Researcher: A lysine on one of the target's strands sits where both chains of an antibody Fv meet it. The target is a carboxypeptidase regulatory-like domain-containing protein from Halobacteria.

Its sequence: MPITRKLRIDIGTEMTVRVRDDRRQPVEGAVVSTETKSTRTDDHGLCTLQFGAPGFWKLTAAKSPTNRVAYTPASTLVRVVPNAAALRPYRPIGSR

The starting Fv: VH: EVQLVESGGGVVQPGRSLRLSCAASGFTVSERSMHWVRQAPGRGLEWVAVIKRIGGITHYVDSVKGRFTISRDNSKNTLYLQMNSLRAEDTAVYFCASMQWMGEHYSNYWGQGTLVTVSS VL: DIQMTQSPSSLSASVGDRVTITCRASQSIDDILNWYQQKPGKAPNLLIFAADELQSGVPSRFSGSGSGTEFTLTISSLQPEDFAAYYCLQDYLFPYTFGQGTRLEIK

Modeller: Every structure and outcome here is computed, and none is measured. Numbering is sequential along each chain. H: and L: mark the binder's heavy and light chains, and target residues, like that lysine, Lys58, take no prefix.

Researcher: The first design has tyrosine in place of H:Arg53, which rests against Glu35 and Thr36, and isoleucine in place of L:Asp52, which grazes Tyr90. Is predicted binding weaker or stronger?

Modeller: Stronger, so this becomes the current lead. H:Tyr53 lies against Thr36, L:Ile52 meets Arg91, and L:Ala50 gains packing and a backbone hydrogen bond with Tyr90. A closer fit to that loop may help, though neither substitution can be credited alone.

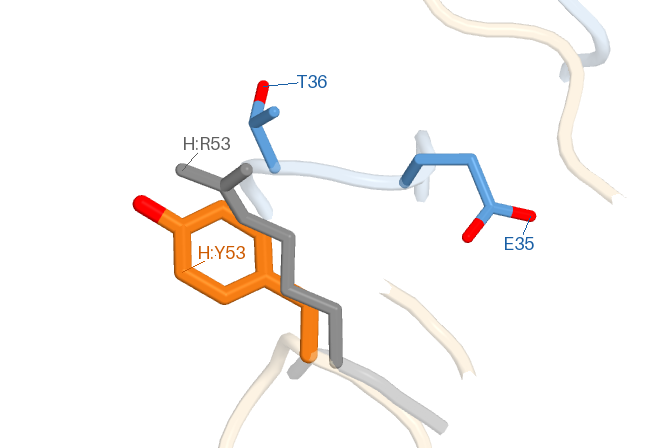
Tyrosine (orange) in place of H:Arg53 (gray), with the target's Glu35 and Thr36 in blue. In every panel, a dashed line is a polar contact in that particular model; the text goes by what most predictions agree on, which may be fewer bonds.

Researcher: Take leucine in place of H:Ile54, which touches Glu35, Thr36 and Lys37. Which word fits the predicted binding, stronger or weaker?

Modeller: Neither; it is about equal, so isoleucine stays. Leucine still reaches Thr36 and Lys37, suggesting that either shape serves.

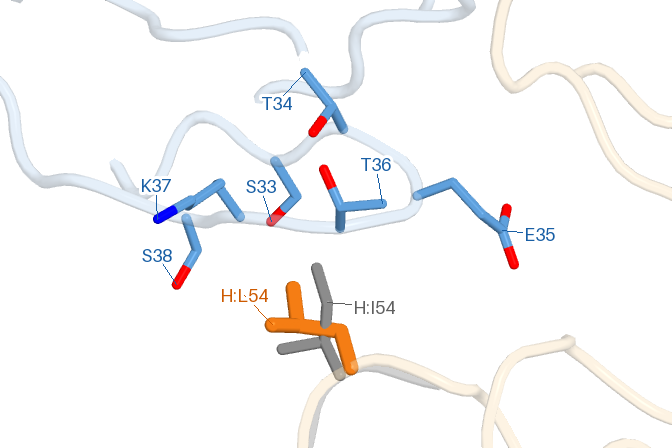
Leucine in place of H:Ile54, beside Glu35, Thr36 and Lys37.

Researcher: Now arginine in place of L:Tyr92, which covers Ala74 and Ser75, and tryptophan in place of L:Tyr96, which hydrogen-bonds to Lys58. Characterise the outcome.

Modeller: Predicted binding is greatly impaired. Arginine hydrogen-bonds to Ser75 but loses the ring's packing. Tryptophan only brushes Lys58, and L:Ile32 loses contact with that lysine. Either side of the change could be costly.

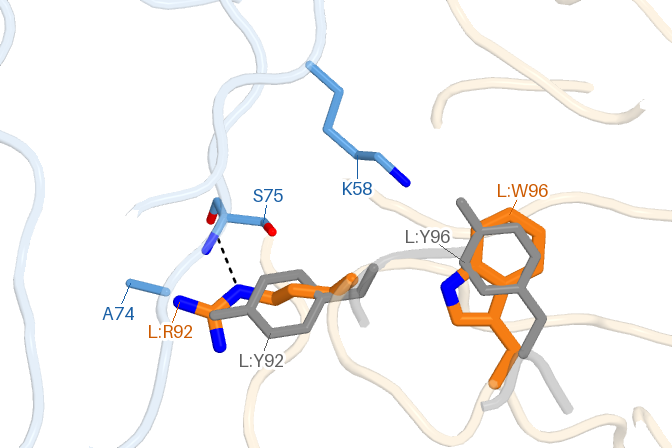
Arginine in place of L:Tyr92 and tryptophan in place of L:Tyr96, near Lys58, Ala74 and Ser75.

Researcher: Consider serine in place of H:Gly103, which pairs backbones with Phe56, and tryptophan in place of L:Asp30, which hydrogen-bonds to Thr76 and forms a salt bridge with Arg96. Gain, loss or no change?

Modeller: A large predicted loss, with no reliable structure to explain it. Serine might crowd the backbone pairing, and tryptophan cannot supply aspartate's charge.

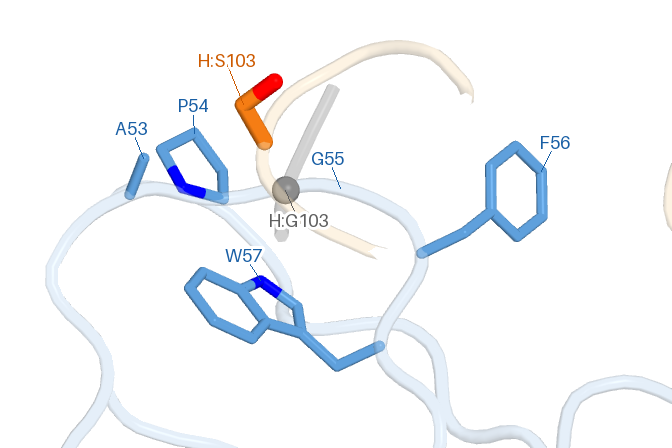
Serine in place of H:Gly103, alongside Gly55, Phe56 and Trp57.

Researcher: Suppose arginine returns in place of H:Tyr53, on Thr36, with phenylalanine in place of L:Tyr92, on Ala74 and Ser75. Would binding suffer?

Modeller: Yes, it is predicted to. Arginine still touches Thr36, while phenylalanine keeps Ser75 but not Ala74. The missing hydroxyl, the reversion or both could be responsible.

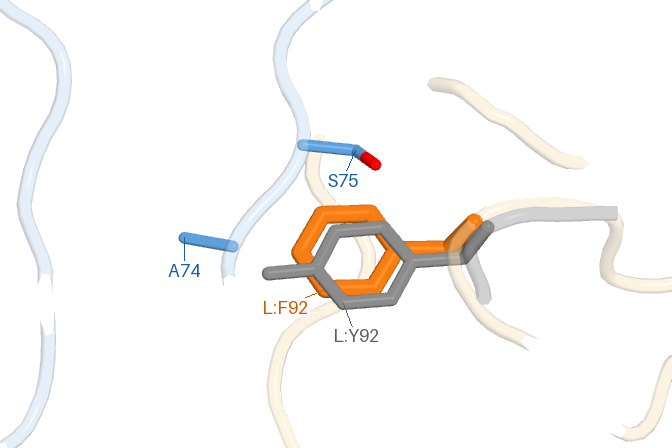
Phenylalanine in place of L:Tyr92, beside Ala74 and Ser75.

Researcher: This design has glutamate in place of H:Met102, which nestles among Glu35, Thr36 and Trp57, and aspartate in place of L:Ile52, which touches Arg91. The claim is that it beats the current lead. Agree or disagree?

Modeller: Disagree; it is modelled to bind worse. Glutamate hydrogen-bonds to Thr34, Thr36 and the loop's backbone, but L:Asp52 finds no lasting partner. H:Trp101 loses Trp57, and L:Asp31 loses Tyr90 and Arg91. The new bonds may not repay putting an acid beside Glu35, though the reversion could also explain the drop.

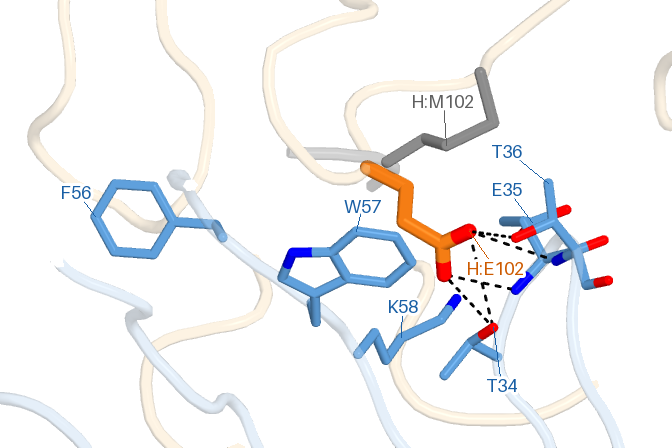
Glutamate in place of H:Met102, among Thr34, Glu35, Thr36 and Trp57.

Researcher: Next is isoleucine in place of L:Asp31, which touches Tyr90 and pairs with Arg91's charge, plus phenylalanine in place of L:Leu93, which sits on Pro73 and Ala74. Weaker or stronger?

Modeller: Weaker, by prediction. L:Ile31 reaches Leu77, Tyr90 and Pro92 without the salt bridge, and L:Phe93 keeps only Pro73. L:Ala50 loses Tyr90 and H:Trp101 loses Trp57, so the added bulk may shift the fit.

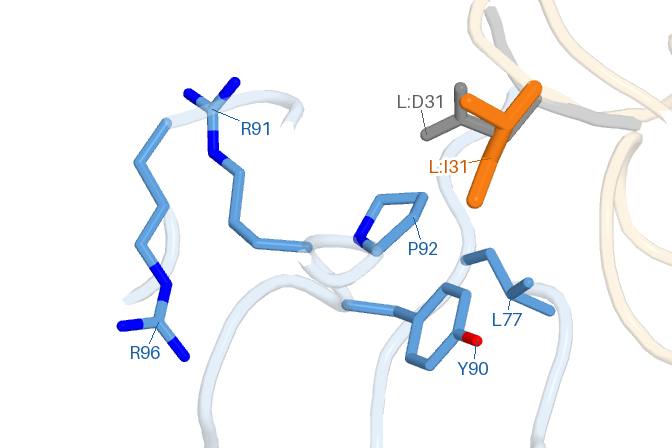
Isoleucine in place of L:Asp31, near Leu77, Tyr90, Arg91 and Pro92.

Researcher: Take serine in place of H:Trp101, which spans Phe56, Trp57, Lys58 and Leu77, and glycine in place of L:Asp91, whose backbone hydrogen-bonds to Lys58. Pick the word: stronger or weaker?

Modeller: Far weaker in the prediction, and the binder's placement becomes uncertain. Serine probably leaves a gap where the broad ring was, and glycine may loosen the loop holding Lys58.

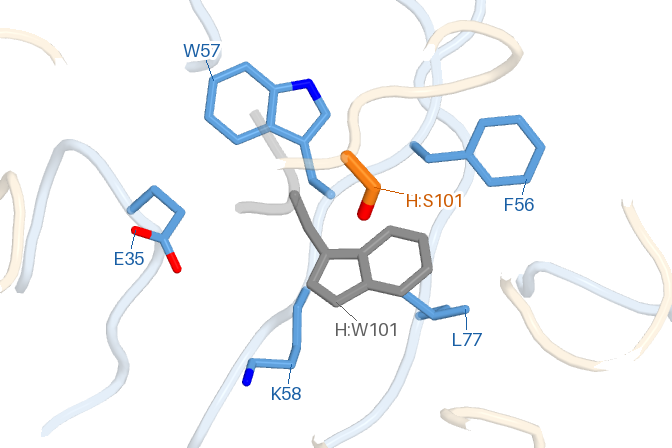
Serine in place of H:Trp101, laid onto the earlier design's pose beside Phe56, Trp57, Lys58 and Leu77.

Researcher: Now serine in place of L:Ile32, which contacts Lys58, Ser75, Thr76 and Leu77, and aspartate in place of L:Tyr92, over Ala74 and Ser75. How would you characterise binding?

Modeller: It is predicted to be severely impaired, with no dependable pose. Small polar side chains presumably cover this strand poorly, but their effects cannot be separated.

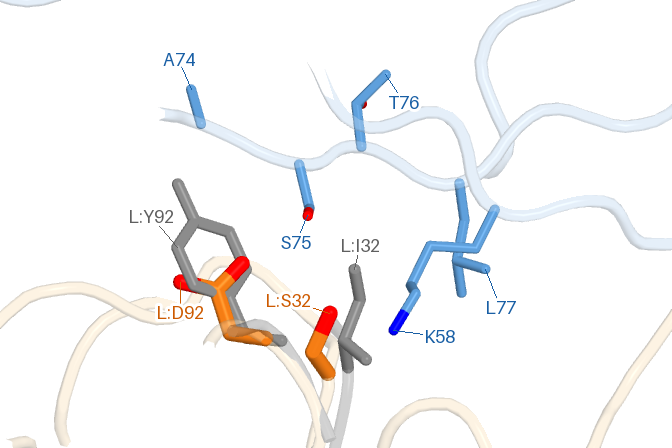
Serine in place of L:Ile32 and aspartate in place of L:Tyr92, laid onto the earlier design's pose near Lys58, Ser75 and Leu77.

Researcher: What about proline in place of H:His105, which skims Phe56? Gain, loss or no change?

Modeller: Essentially no predicted change, so histidine stays. Proline makes no consistent contact, and the position seems to contribute little.

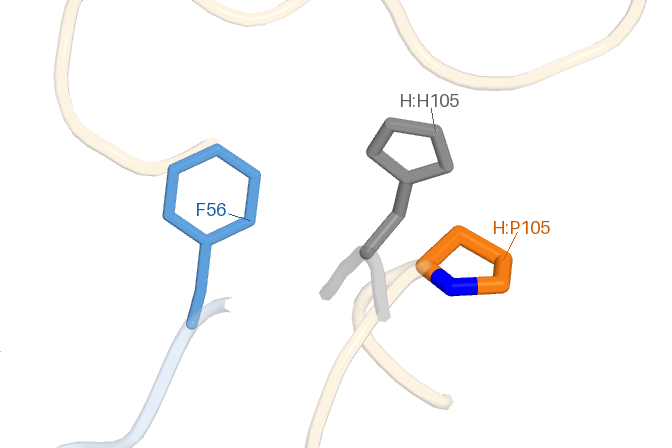
Proline in place of H:His105, near Phe56.

Researcher: With proline in place of L:Ala50, which touches Tyr90 and hydrogen-bonds to it through the backbone, would binding suffer?

Modeller: Yes, computed binding falls. Proline touches Leu77 and Tyr90, but the hydrogen bond disappears, perhaps because proline constrains the backbone and lacks an amide hydrogen. L:Phe49 also loses Phe56, and L:Ile52 loses Arg91.

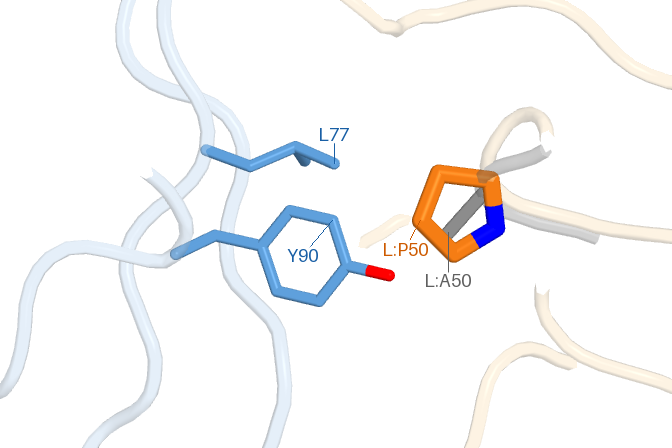
Proline in place of L:Ala50, beside Leu77 and Tyr90.

Researcher: Here is phenylalanine in place of L:Asp31, the partner of Tyr90 and Arg91, with glycine in place of L:Leu93, on Pro73 and Ala74. Agree or disagree that it betters the current lead?

Modeller: Disagree; it is expected to bind worse. Phenylalanine meets Tyr90, Pro92 and Ser95, while glycine holds nothing steadily. The ring may be too bulky, or the lost leucine packing may outweigh whatever it adds.

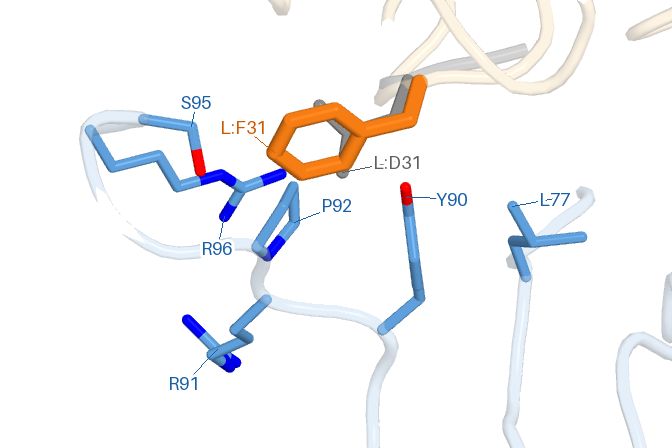
Phenylalanine in place of L:Asp31, near Tyr90, Arg91, Pro92 and Ser95.

Researcher: Consider methionine in place of H:Tyr53, which leans on Thr36. Weaker or stronger?

Modeller: Neither, as modelled, so tyrosine stays. Methionine also covers Thr36, and although some contacts lapse elsewhere, a ring seems unnecessary here.

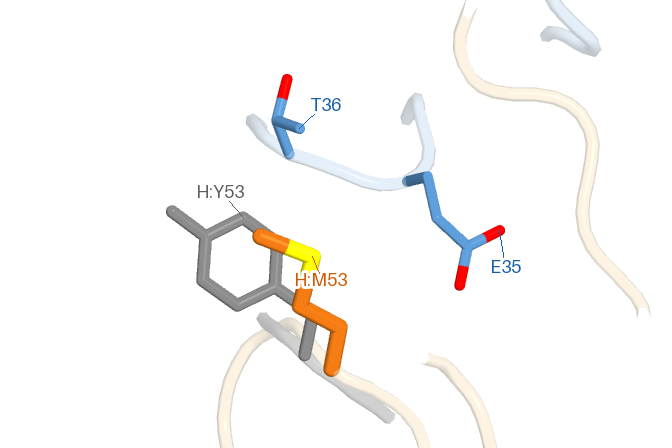
Methionine in place of H:Tyr53, beside Glu35 and Thr36.

Researcher: Take serine in place of L:Asp31, with its Tyr90 contact and Arg91 salt bridge. Which word applies, stronger or weaker?

Modeller: Stronger, by prediction, and this becomes the current lead. Serine fits against Tyr90 and Pro92, and L:Ile52 trades Arg91 for Pro92. The salt bridge is evidently dispensable, and a small neutral residue may sit against this loop more easily than a charge that must shed water.

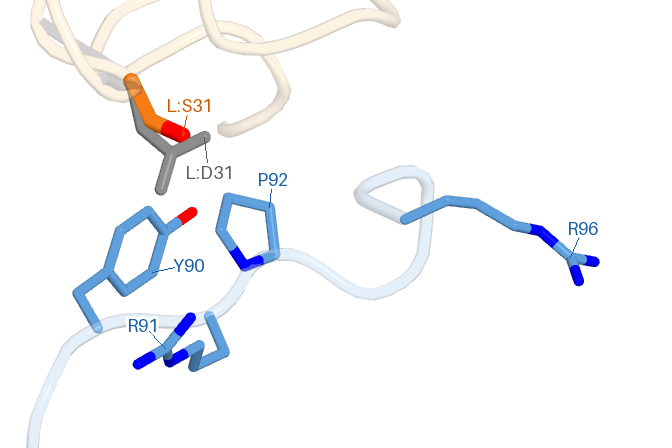
Serine in place of L:Asp31, near Tyr90, Arg91 and Pro92.

Researcher: Now glutamine in place of H:Glu104, which pairs backbones with Pro54 and Phe56, and leucine in place of L:Ser31, against Tyr90 and Pro92. Characterise the result.

Modeller: Modelled binding is greatly impaired. Leucine has the same partners as serine, but H:Gln104 loses the Phe56 bond and H:Met102 loses Glu35. Disturbed backbone pairing and crowding by leucine are both plausible causes.

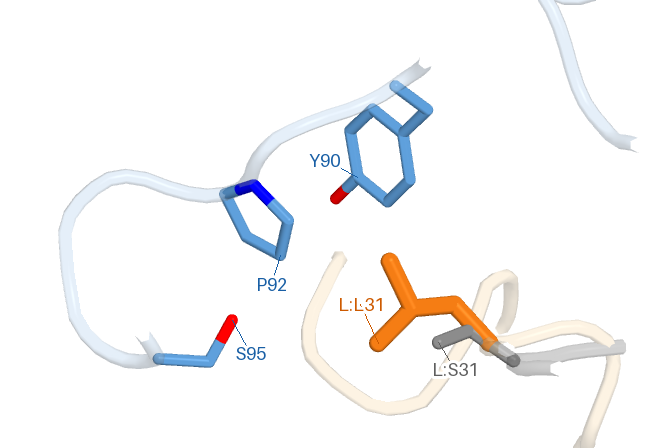
Leucine in place of L:Ser31, near Tyr90, Pro92 and Ser95.

Researcher: What of arginine in place of H:Ser33, which hydrogen-bonds to Glu35? Gain, loss or no change?

Modeller: A large predicted loss. Arginine forms a salt bridge with Glu35 but brings its positive charge close to Lys58. H:Glu104 also loses its backbone bond to Phe56 as H:Met102 gains one. Repulsion and a displaced loop probably outweigh the new bridge.

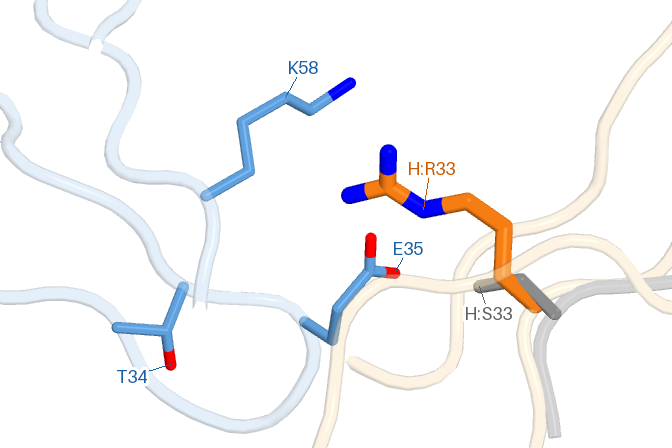
Arginine in place of H:Ser33, with Thr34, Glu35 and Lys58.

Researcher: Which design is best overall?

Modeller: The one carrying H:Tyr53, L:Ile52 and L:Ser31. Its interface is confidently modelled, and it is predicted to bind far better than the starting Fv.

Its sequence: VH: EVQLVESGGGVVQPGRSLRLSCAASGFTVSERSMHWVRQAPGRGLEWVAVIKYIGGITHYVDSVKGRFTISRDNSKNTLYLQMNSLRAEDTAVYFCASMQWMGEHYSNYWGQGTLVTVSS VL: DIQMTQSPSSLSASVGDRVTITCRASQSIDSILNWYQQKPGKAPNLLIFAAIELQSGVPSRFSGSGSGTEFTLTISSLQPEDFAAYYCLQDYLFPYTFGQGTRLEIK

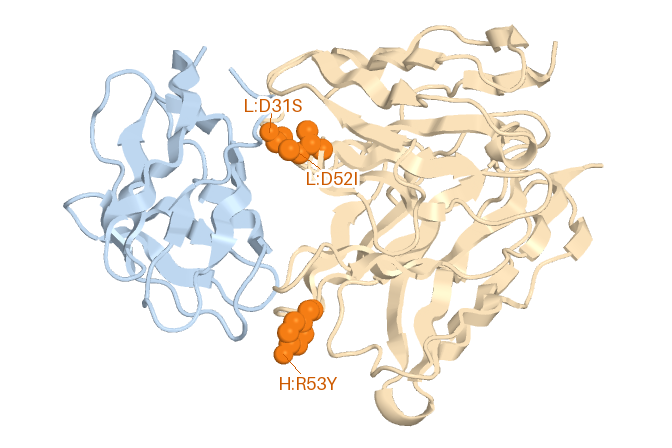
The whole final complex, with the target pale blue, the binder pale orange and the substituted side chains as orange spheres.

Researcher: What does this target want from a binder?

Modeller: The predictions favor a broad ring at H:Trp101 across Phe56, Trp57, Lys58 and Leu77, with nonpolar H:Met102 beside it and the backbones of H:Gly103 and H:Glu104 bonded to Phe56. They favor L:Ile32, L:Tyr92 and L:Leu93 covering Pro73 through Leu77, and hydrogen bonds to Lys58 from L:Tyr96 and the L:Asp91 backbone. Most of that rests on paired substitutions, so individual contributions are uncertain.

Near Tyr90 and Pro92, they favor small, neutral L:Ser31, alanine over proline at L:Ala50, and possibly nonpolar L:Ile52. Near Glu35, they favor keeping H:Ser33 small and polar, while H:Tyr53, H:Ile54 and the peripheral H:His105 allow some latitude. They argue against shrinking the central hydrophobic side chains, disturbing backbone hydrogen bonds, or adding a salt bridge that puts positive charge next to Lys58.